Designing a minibinder for an SCP2 domain-containing protein

Target sequence: MGKWLSQEWIDDTKALGGDMPVRPGLGAKINYLVTDGPEGDAQYFWVVEDGRLSDAGLGELEGAELQMTMTYEDARSIQTGSLDANTAFMQGKLKVTGSDMSKLLQLLPITSSPEYRTLETKLAELTEF

Starting binder sequence: SERLARELVRLVRENPSEEMARYAVFLFATGLVQEYGFSEEEVRRELERLARELPGVSPEEAEEMIEAALESLRRYFPN

The target is an SCP2 domain-containing protein from Acidimicrobiaceae, possibly one domain of it, and the binder is a helical protein of 79 residues. The site spans helical target residues from Asn86 to Gln91 and from Met101 to Ser112, along with Lys95 and Val96 in a strand and Leu26, Gly92 and Leu94 in loops. Every structure and outcome here is computed, and none is measured. Each round swaps binder residues in the running best, which is initially the starting design.

Round 1. A24V enlarges an alanine in helix 2. The starting design has no reliable placement on the target, so Ala24 has no known partners. Which binds more tightly, the variant or the running best? Prediction: the running best. The variant cannot be placed reliably either, leaving no contacts to explain the difference. Ala24 stays.

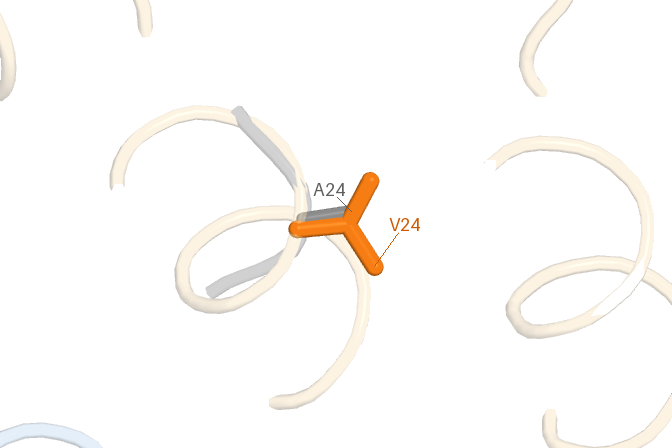
A24V, with the old binder laid onto the new pose and no target residue near enough to draw; close-ups show old side chains in gray, new ones in orange and target residues in blue. Only one of the repeated predictions is pictured each time, with dashes for its possible hydrogen bonds; the text goes by what most predictions agree on, which may be fewer bonds.

Round 2. T30M/Y76W changes Thr30 in helix 2 and Tyr76 in helix 4, neither with assignable contacts. Does the pair improve complementarity with the target? Prediction: yes, binding improves. A definite pose emerges, with Met30 against target Phe89. Trp76 hydrogen-bonds to the backbone of Phe89 and rests against target Phe89, Gly92 and Lys95. Larger hydrophobic side chains probably help anchor the binder, though the credit cannot be divided between them. Both swaps carry forward.

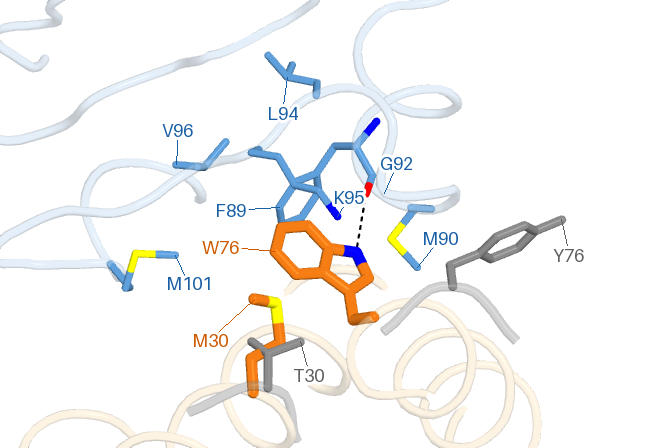
T30M/Y76W among target residues including Phe89, Gly92, Lys95 and Met101.

Round 3. L27A shortens a helix 2 leucine that touches target Phe89, Leu104 and Leu105. Which way does affinity move? Prediction: downward. The binding pose becomes uncertain, plausibly because a methyl group leaves this hydrophobic patch underfilled. Leu27 stays.

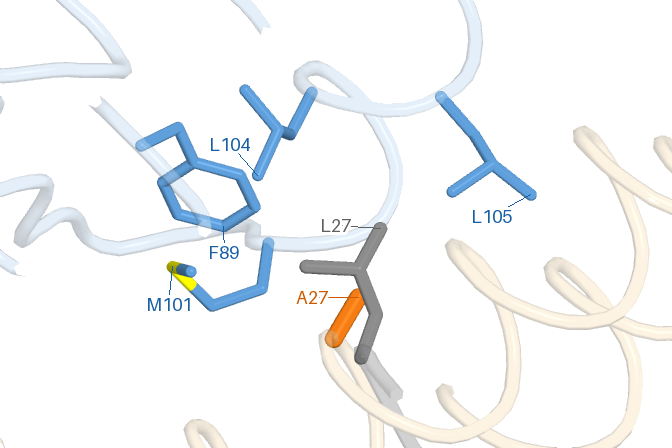
L27A beside target Phe89, Met101, Leu104 and Leu105.

Round 4. M20V replaces a helix 2 methionine lying against target Leu105, Leu108 and Pro109. Does the variant or the running best hold the target more tightly? Prediction: the running best, by a wide margin. The variant has no dependable pose. Short, branched valine probably cannot reach across the surface that methionine covers. Met20 stays.

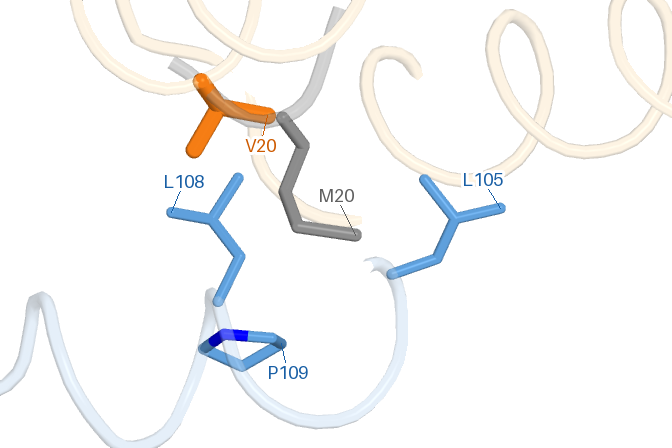
M20V beside target Leu105, Leu108 and Pro109.

Round 5. F26M exchanges a helix 2 ring, in contact with target Phe89 and Met90, for a flexible chain. Does the fit improve? Prediction: no, binding worsens sharply. The binder no longer settles into a clear position. Both residues are hydrophobic, which suggests that the ring's broad, rigid face matters. Phe26 stays.

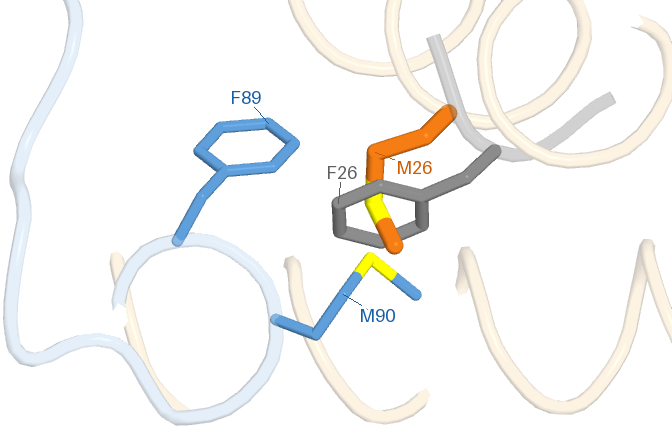
F26M beside target Phe89 and Met90.

Round 6. L8M alters a helix 1 leucine that meets target Ser102 and Leu105. In which direction does affinity go? Prediction: down. Met8 keeps both partners and also reaches target Met101, but binder Leu4 loses target Ser102 and binder Met30 loses target Phe89. The longer chain may gain its contact by disturbing packing nearby. Leu8 stays.

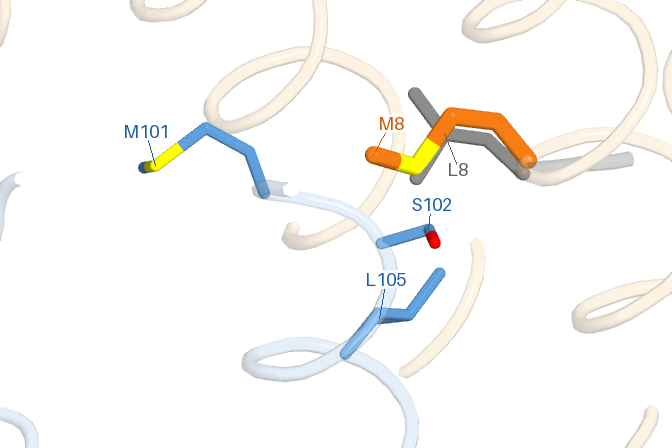
L8M beside target Met101, Ser102 and Leu105.

Round 7. M30Q puts an amide on helix 2 where methionine touches target Phe89. Set against the running best, which is the tighter binder? Prediction: the running best. The variant's placement is unreliable. Glutamine is about as long as methionine, so its polarity is the likely problem beside an aromatic ring. Met30 stays.

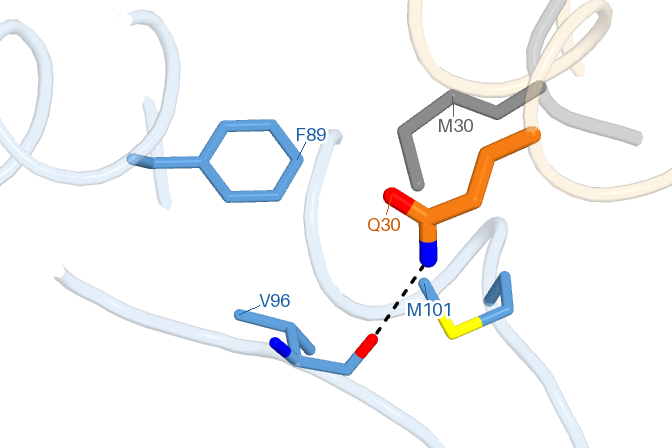
M30Q beside target Phe89, Val96 and Met101.

Round 8. L27M offers an unbranched chain in place of the leucine that contacts target Phe89, Leu104 and Leu105. Is the interface more complementary? Prediction: no, binding is much worse. No trustworthy pose remains. Hydrophobicity alone seems insufficient here, and leucine's branched shape may be what fills the space. Leu27 stays.

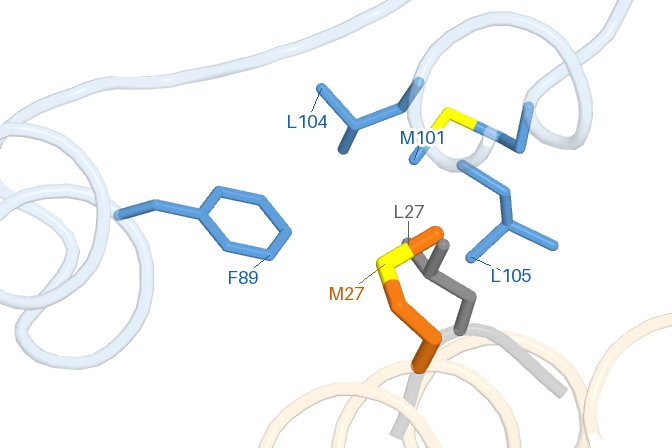
L27M with target Phe89, Met101, Leu104 and Leu105.

Round 9. L27F brings an aromatic ring to the same spot, where leucine meets target Phe89, Leu104 and Leu105. What happens to affinity? Prediction: it falls. Again the pose is uncertain. Smaller, more flexible and bulkier replacements all fare worse, suggesting a close match to leucine's shape. Leu27 stays.

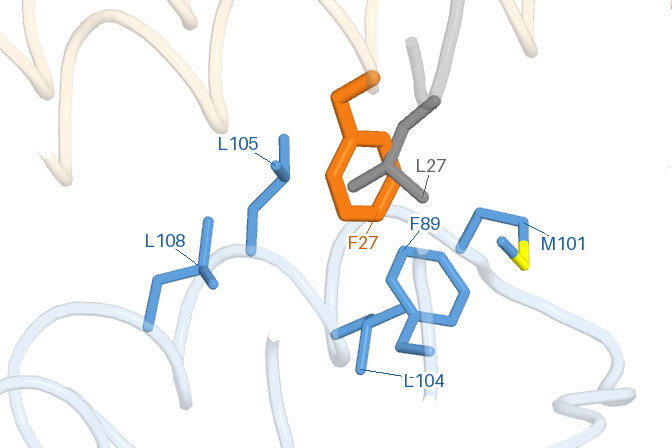
L27F among target Phe89, Met101, Leu104, Leu105 and Leu108.

Round 10. L11V trims a helix 1 leucine that lies against target Ser102, Leu105 and Gln106. Which grips more tightly, variant or running best? Prediction: the running best. Val11 retains only Leu105, and binder Leu4 and Glu7 both lose target Ser102. Binder Ser72 gains a hydrogen bond to the backbone of target Met90, but this apparently cannot offset the looser seating of helix 1. Leu11 stays.

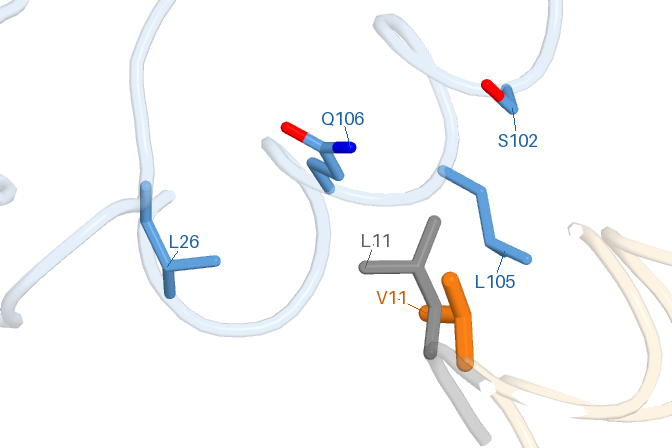
L11V beside target Leu26, Ser102, Leu105 and Gln106.

Round 11. N15G removes the side chain of a loop asparagine that touches target Pro109. Do the surfaces match better? Prediction: no, binding worsens. The variant cannot be positioned with confidence. Glycine gives up the side-chain contact and may also loosen the loop between helices 1 and 2. Asn15 stays.

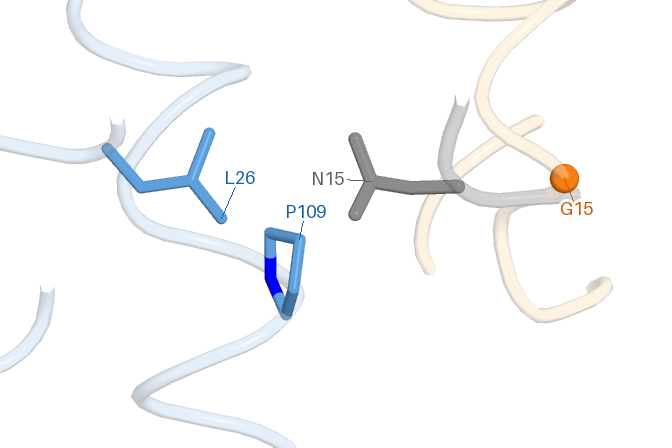
N15G, with the variant laid onto the earlier design's pose, near target Leu26 and Pro109.

Round 12. Y23M replaces a helix 2 tyrosine that hydrogen-bonds to target Asn86 and packs against target Asn86, Phe89, Met90, Leu105 and Leu108. Where does affinity head? Prediction: steeply upward. Met23 gives up Asn86 but keeps all the hydrophobic partners. A slim, adaptable chain probably fits among them better than a rigid ring, enough to outweigh the lost hydrogen bond. Met23 carries forward.

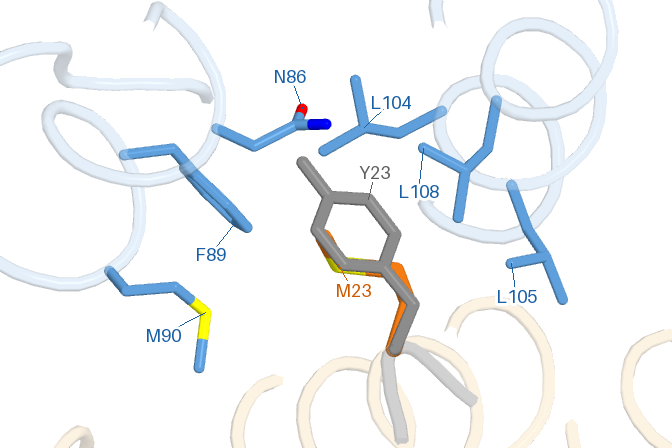
Y23M among target Asn86, Phe89, Met90, Leu104, Leu105 and Leu108.

Round 13. N15D puts a negative charge on the loop residue that contacts target Pro109. Is the variant or the running best the stronger binder? Prediction: the running best. Asp15 makes no lasting contact and the pose shifts, with binder Leu4, Glu7 and Leu8 all leaving target Ser102. Binder Glu19 gains a salt bridge to target Arg117 but nears the like charge of target Asp84, while binder Ser72 hydrogen-bonds to the target's Met90 backbone. With the glycine result, this suggests that a neutral side chain against Pro109 helps keep the binder aligned. Asn15 stays.

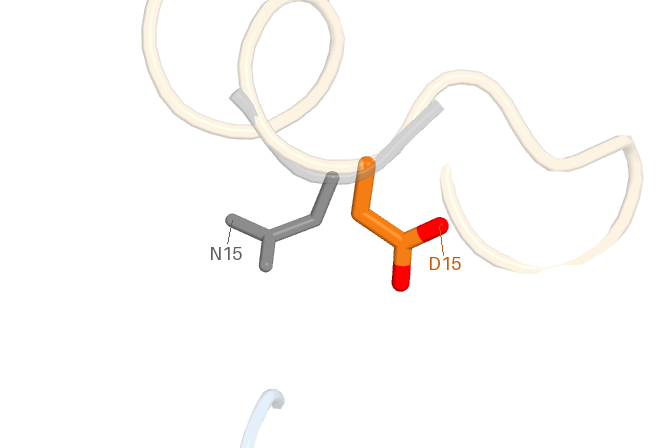
N15D, with the old binder laid onto the new pose and no target residue close enough to draw.

Round 14. E19M/M20Y changes neighbors in helix 2. Glu19 hydrogen-bonds to target Asn86 and touches Leu108, while Met20 meets target Leu105, Leu108 and Pro109. Does complementarity improve? Prediction: no, binding weakens greatly. Met19 only grazes target Asn86 and Ser112, and Tyr20 keeps Leu108 and Pro109 but misses Leu105. Binder Glu7 and Leu8 lose target Ser102, and Asn15 loses Pro109. Binder Ser72 gains a hydrogen bond to the target's Met90 backbone, and binder Arg75 reaches target Gln91. The lost Asn86 bond, the bulky ring or both could be responsible. Neither swap is kept.

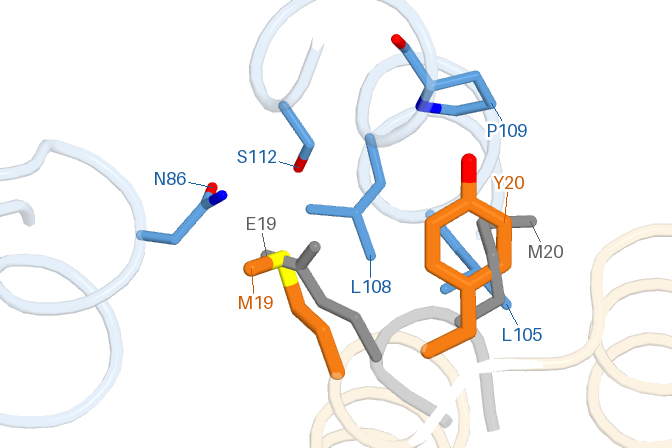
E19M/M20Y beside target Asn86, Leu105, Leu108, Pro109 and Ser112.

Round 15. M20W places a large ring where methionine contacts target Leu105, Leu108 and Pro109. Which way does affinity shift? Prediction: far downward. Trp20 keeps Leu108 and Pro109 but loses Leu105. The pose moves, taking binder Leu4, Glu7 and Leu8 off target Ser102, while binder Met23, Ser72 and Arg75 gain contacts with target Asn86, the Met90 backbone and Gln91, respectively. Taken with valine and tyrosine, this suggests that position 20 needs reach without bulk. Met20 stays.

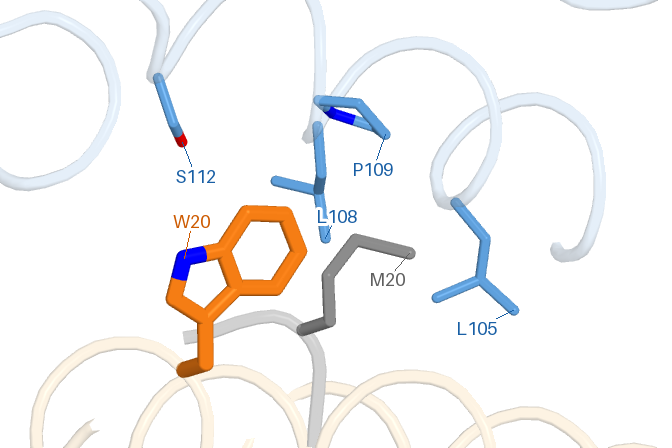
M20W beside target Leu105, Leu108, Pro109 and Ser112.

Round 16. W76F shrinks the helix 4 ring that hydrogen-bonds to the target's Phe89 backbone and now lies against target Phe89, Gly92, Lys95 and Val96. Between variant and running best, which binds better? Prediction: the running best. Phe76 touches only target Met90. It lacks tryptophan's NH donor and some of its surface, and both losses probably count. Trp76 stays.

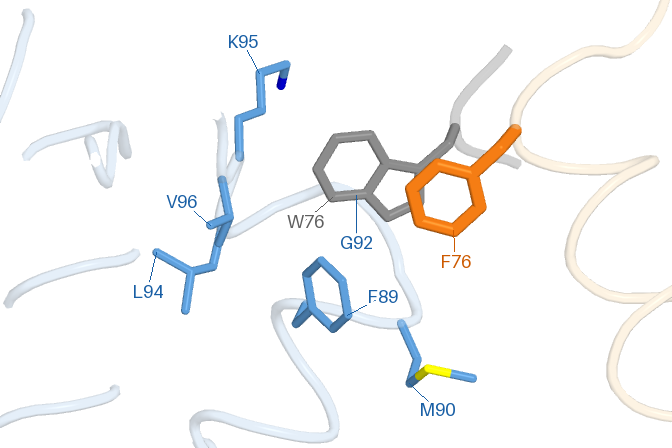
W76F among target residues including Phe89, Met90, Gly92, Lys95 and Val96.

Round 17. S72Y enlarges a helix 4 serine that just brushes target Met90. Does this make a better fit? Prediction: no, binding deteriorates badly. Tyr72 reaches target Gly92, and binder Arg22 and Met30 pick up target Met90 and Met101, respectively. However, binder Leu27 and Trp76 both lose target Phe89, and the tryptophan's hydrogen bond goes too. The added ring seems to crowd out more valuable contacts. Ser72 stays.

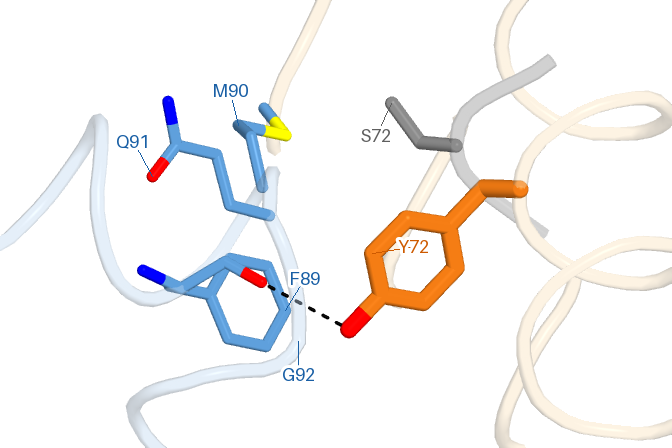
S72Y beside target Phe89, Met90, Gln91 and Gly92.

Round 18. Q34E adds a negative charge in helix 2, at a glutamine with no persistent target contact. How does affinity respond? Prediction: it rises. Glu34 makes no persistent contact either, so the contacts do not explain the gain. An effect on the binder's own helix or overall charge is possible. Glu34 carries forward.

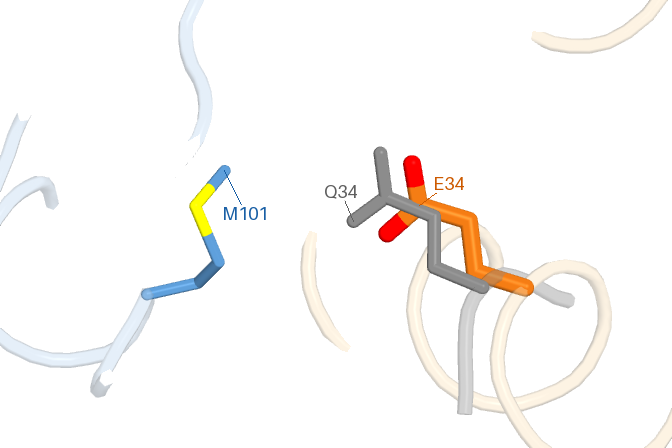
Q34E near target Met101.

Round 19. F77Y adds a hydroxyl to a loop phenylalanine that has no regular partner on the target. Which binds more tightly, the variant or the running best? Prediction: the variant. Tyr77 also lacks a regular partner, leaving the cause unclear, though a more polar ring might suit this loop. Tyr77 carries forward.

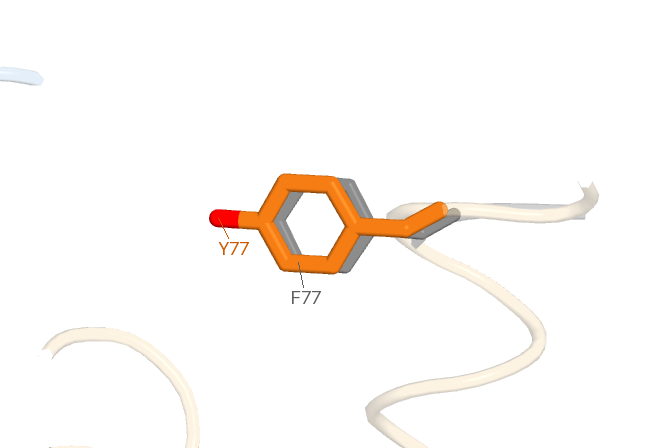
F77Y, with no target residue near enough to be drawn.

The overall best design carries Y23M/T30M/Q34E/Y76W/F77Y. It is predicted to bind far better than the start, with a confidently modelled interface.

Final binder sequence: SERLARELVRLVRENPSEEMARMAVFLFAMGLVEEYGFSEEEVRRELERLARELPGVSPEEAEEMIEAALESLRRWYPN

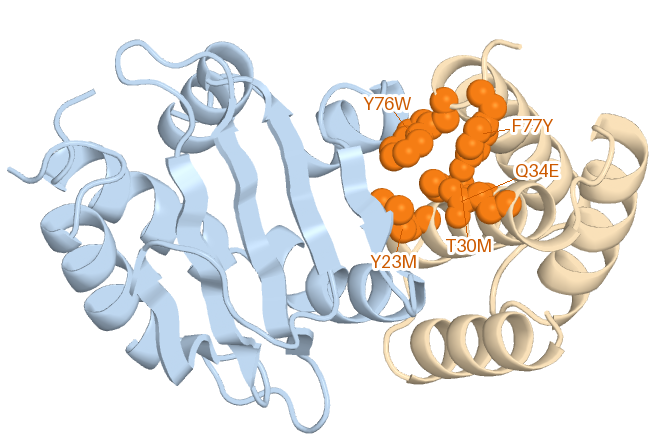
The whole final complex, with the target in pale blue, the binder in pale orange and the side chains that differ from the start as orange spheres.

For this target, the predictions favor a closely fitted hydrophobic face on binder helix 2, covering target Phe89, Met90, Leu104, Leu105, Leu108 and Pro109. That means slender methionines at 20 and 23, an aromatic ring at 26, leucine specifically at 27 and a nonpolar methionine at 30. On one flank, they favor Leu8 and Leu11 against target Ser102 and Leu105, with neutral Asn15 beside Pro109. On the other, they favor Trp76, which both packs against target Phe89 and hydrogen-bonds to its backbone, with a small residue at 72. Binder Glu19 keeps a hydrogen bond to target Asn86, though its value is not tested alone. Glu34 and Tyr77 are favored for reasons the contacts do not reveal.

The predictions disfavor shortening the side chains at 11, 20 and 27, placing bulky rings at 20, 23, 27 or 72, making 30 polar, and putting glycine or aspartate at 15. They also warn against a new contact that comes at the cost of the existing hold on target Phe89 or Ser102.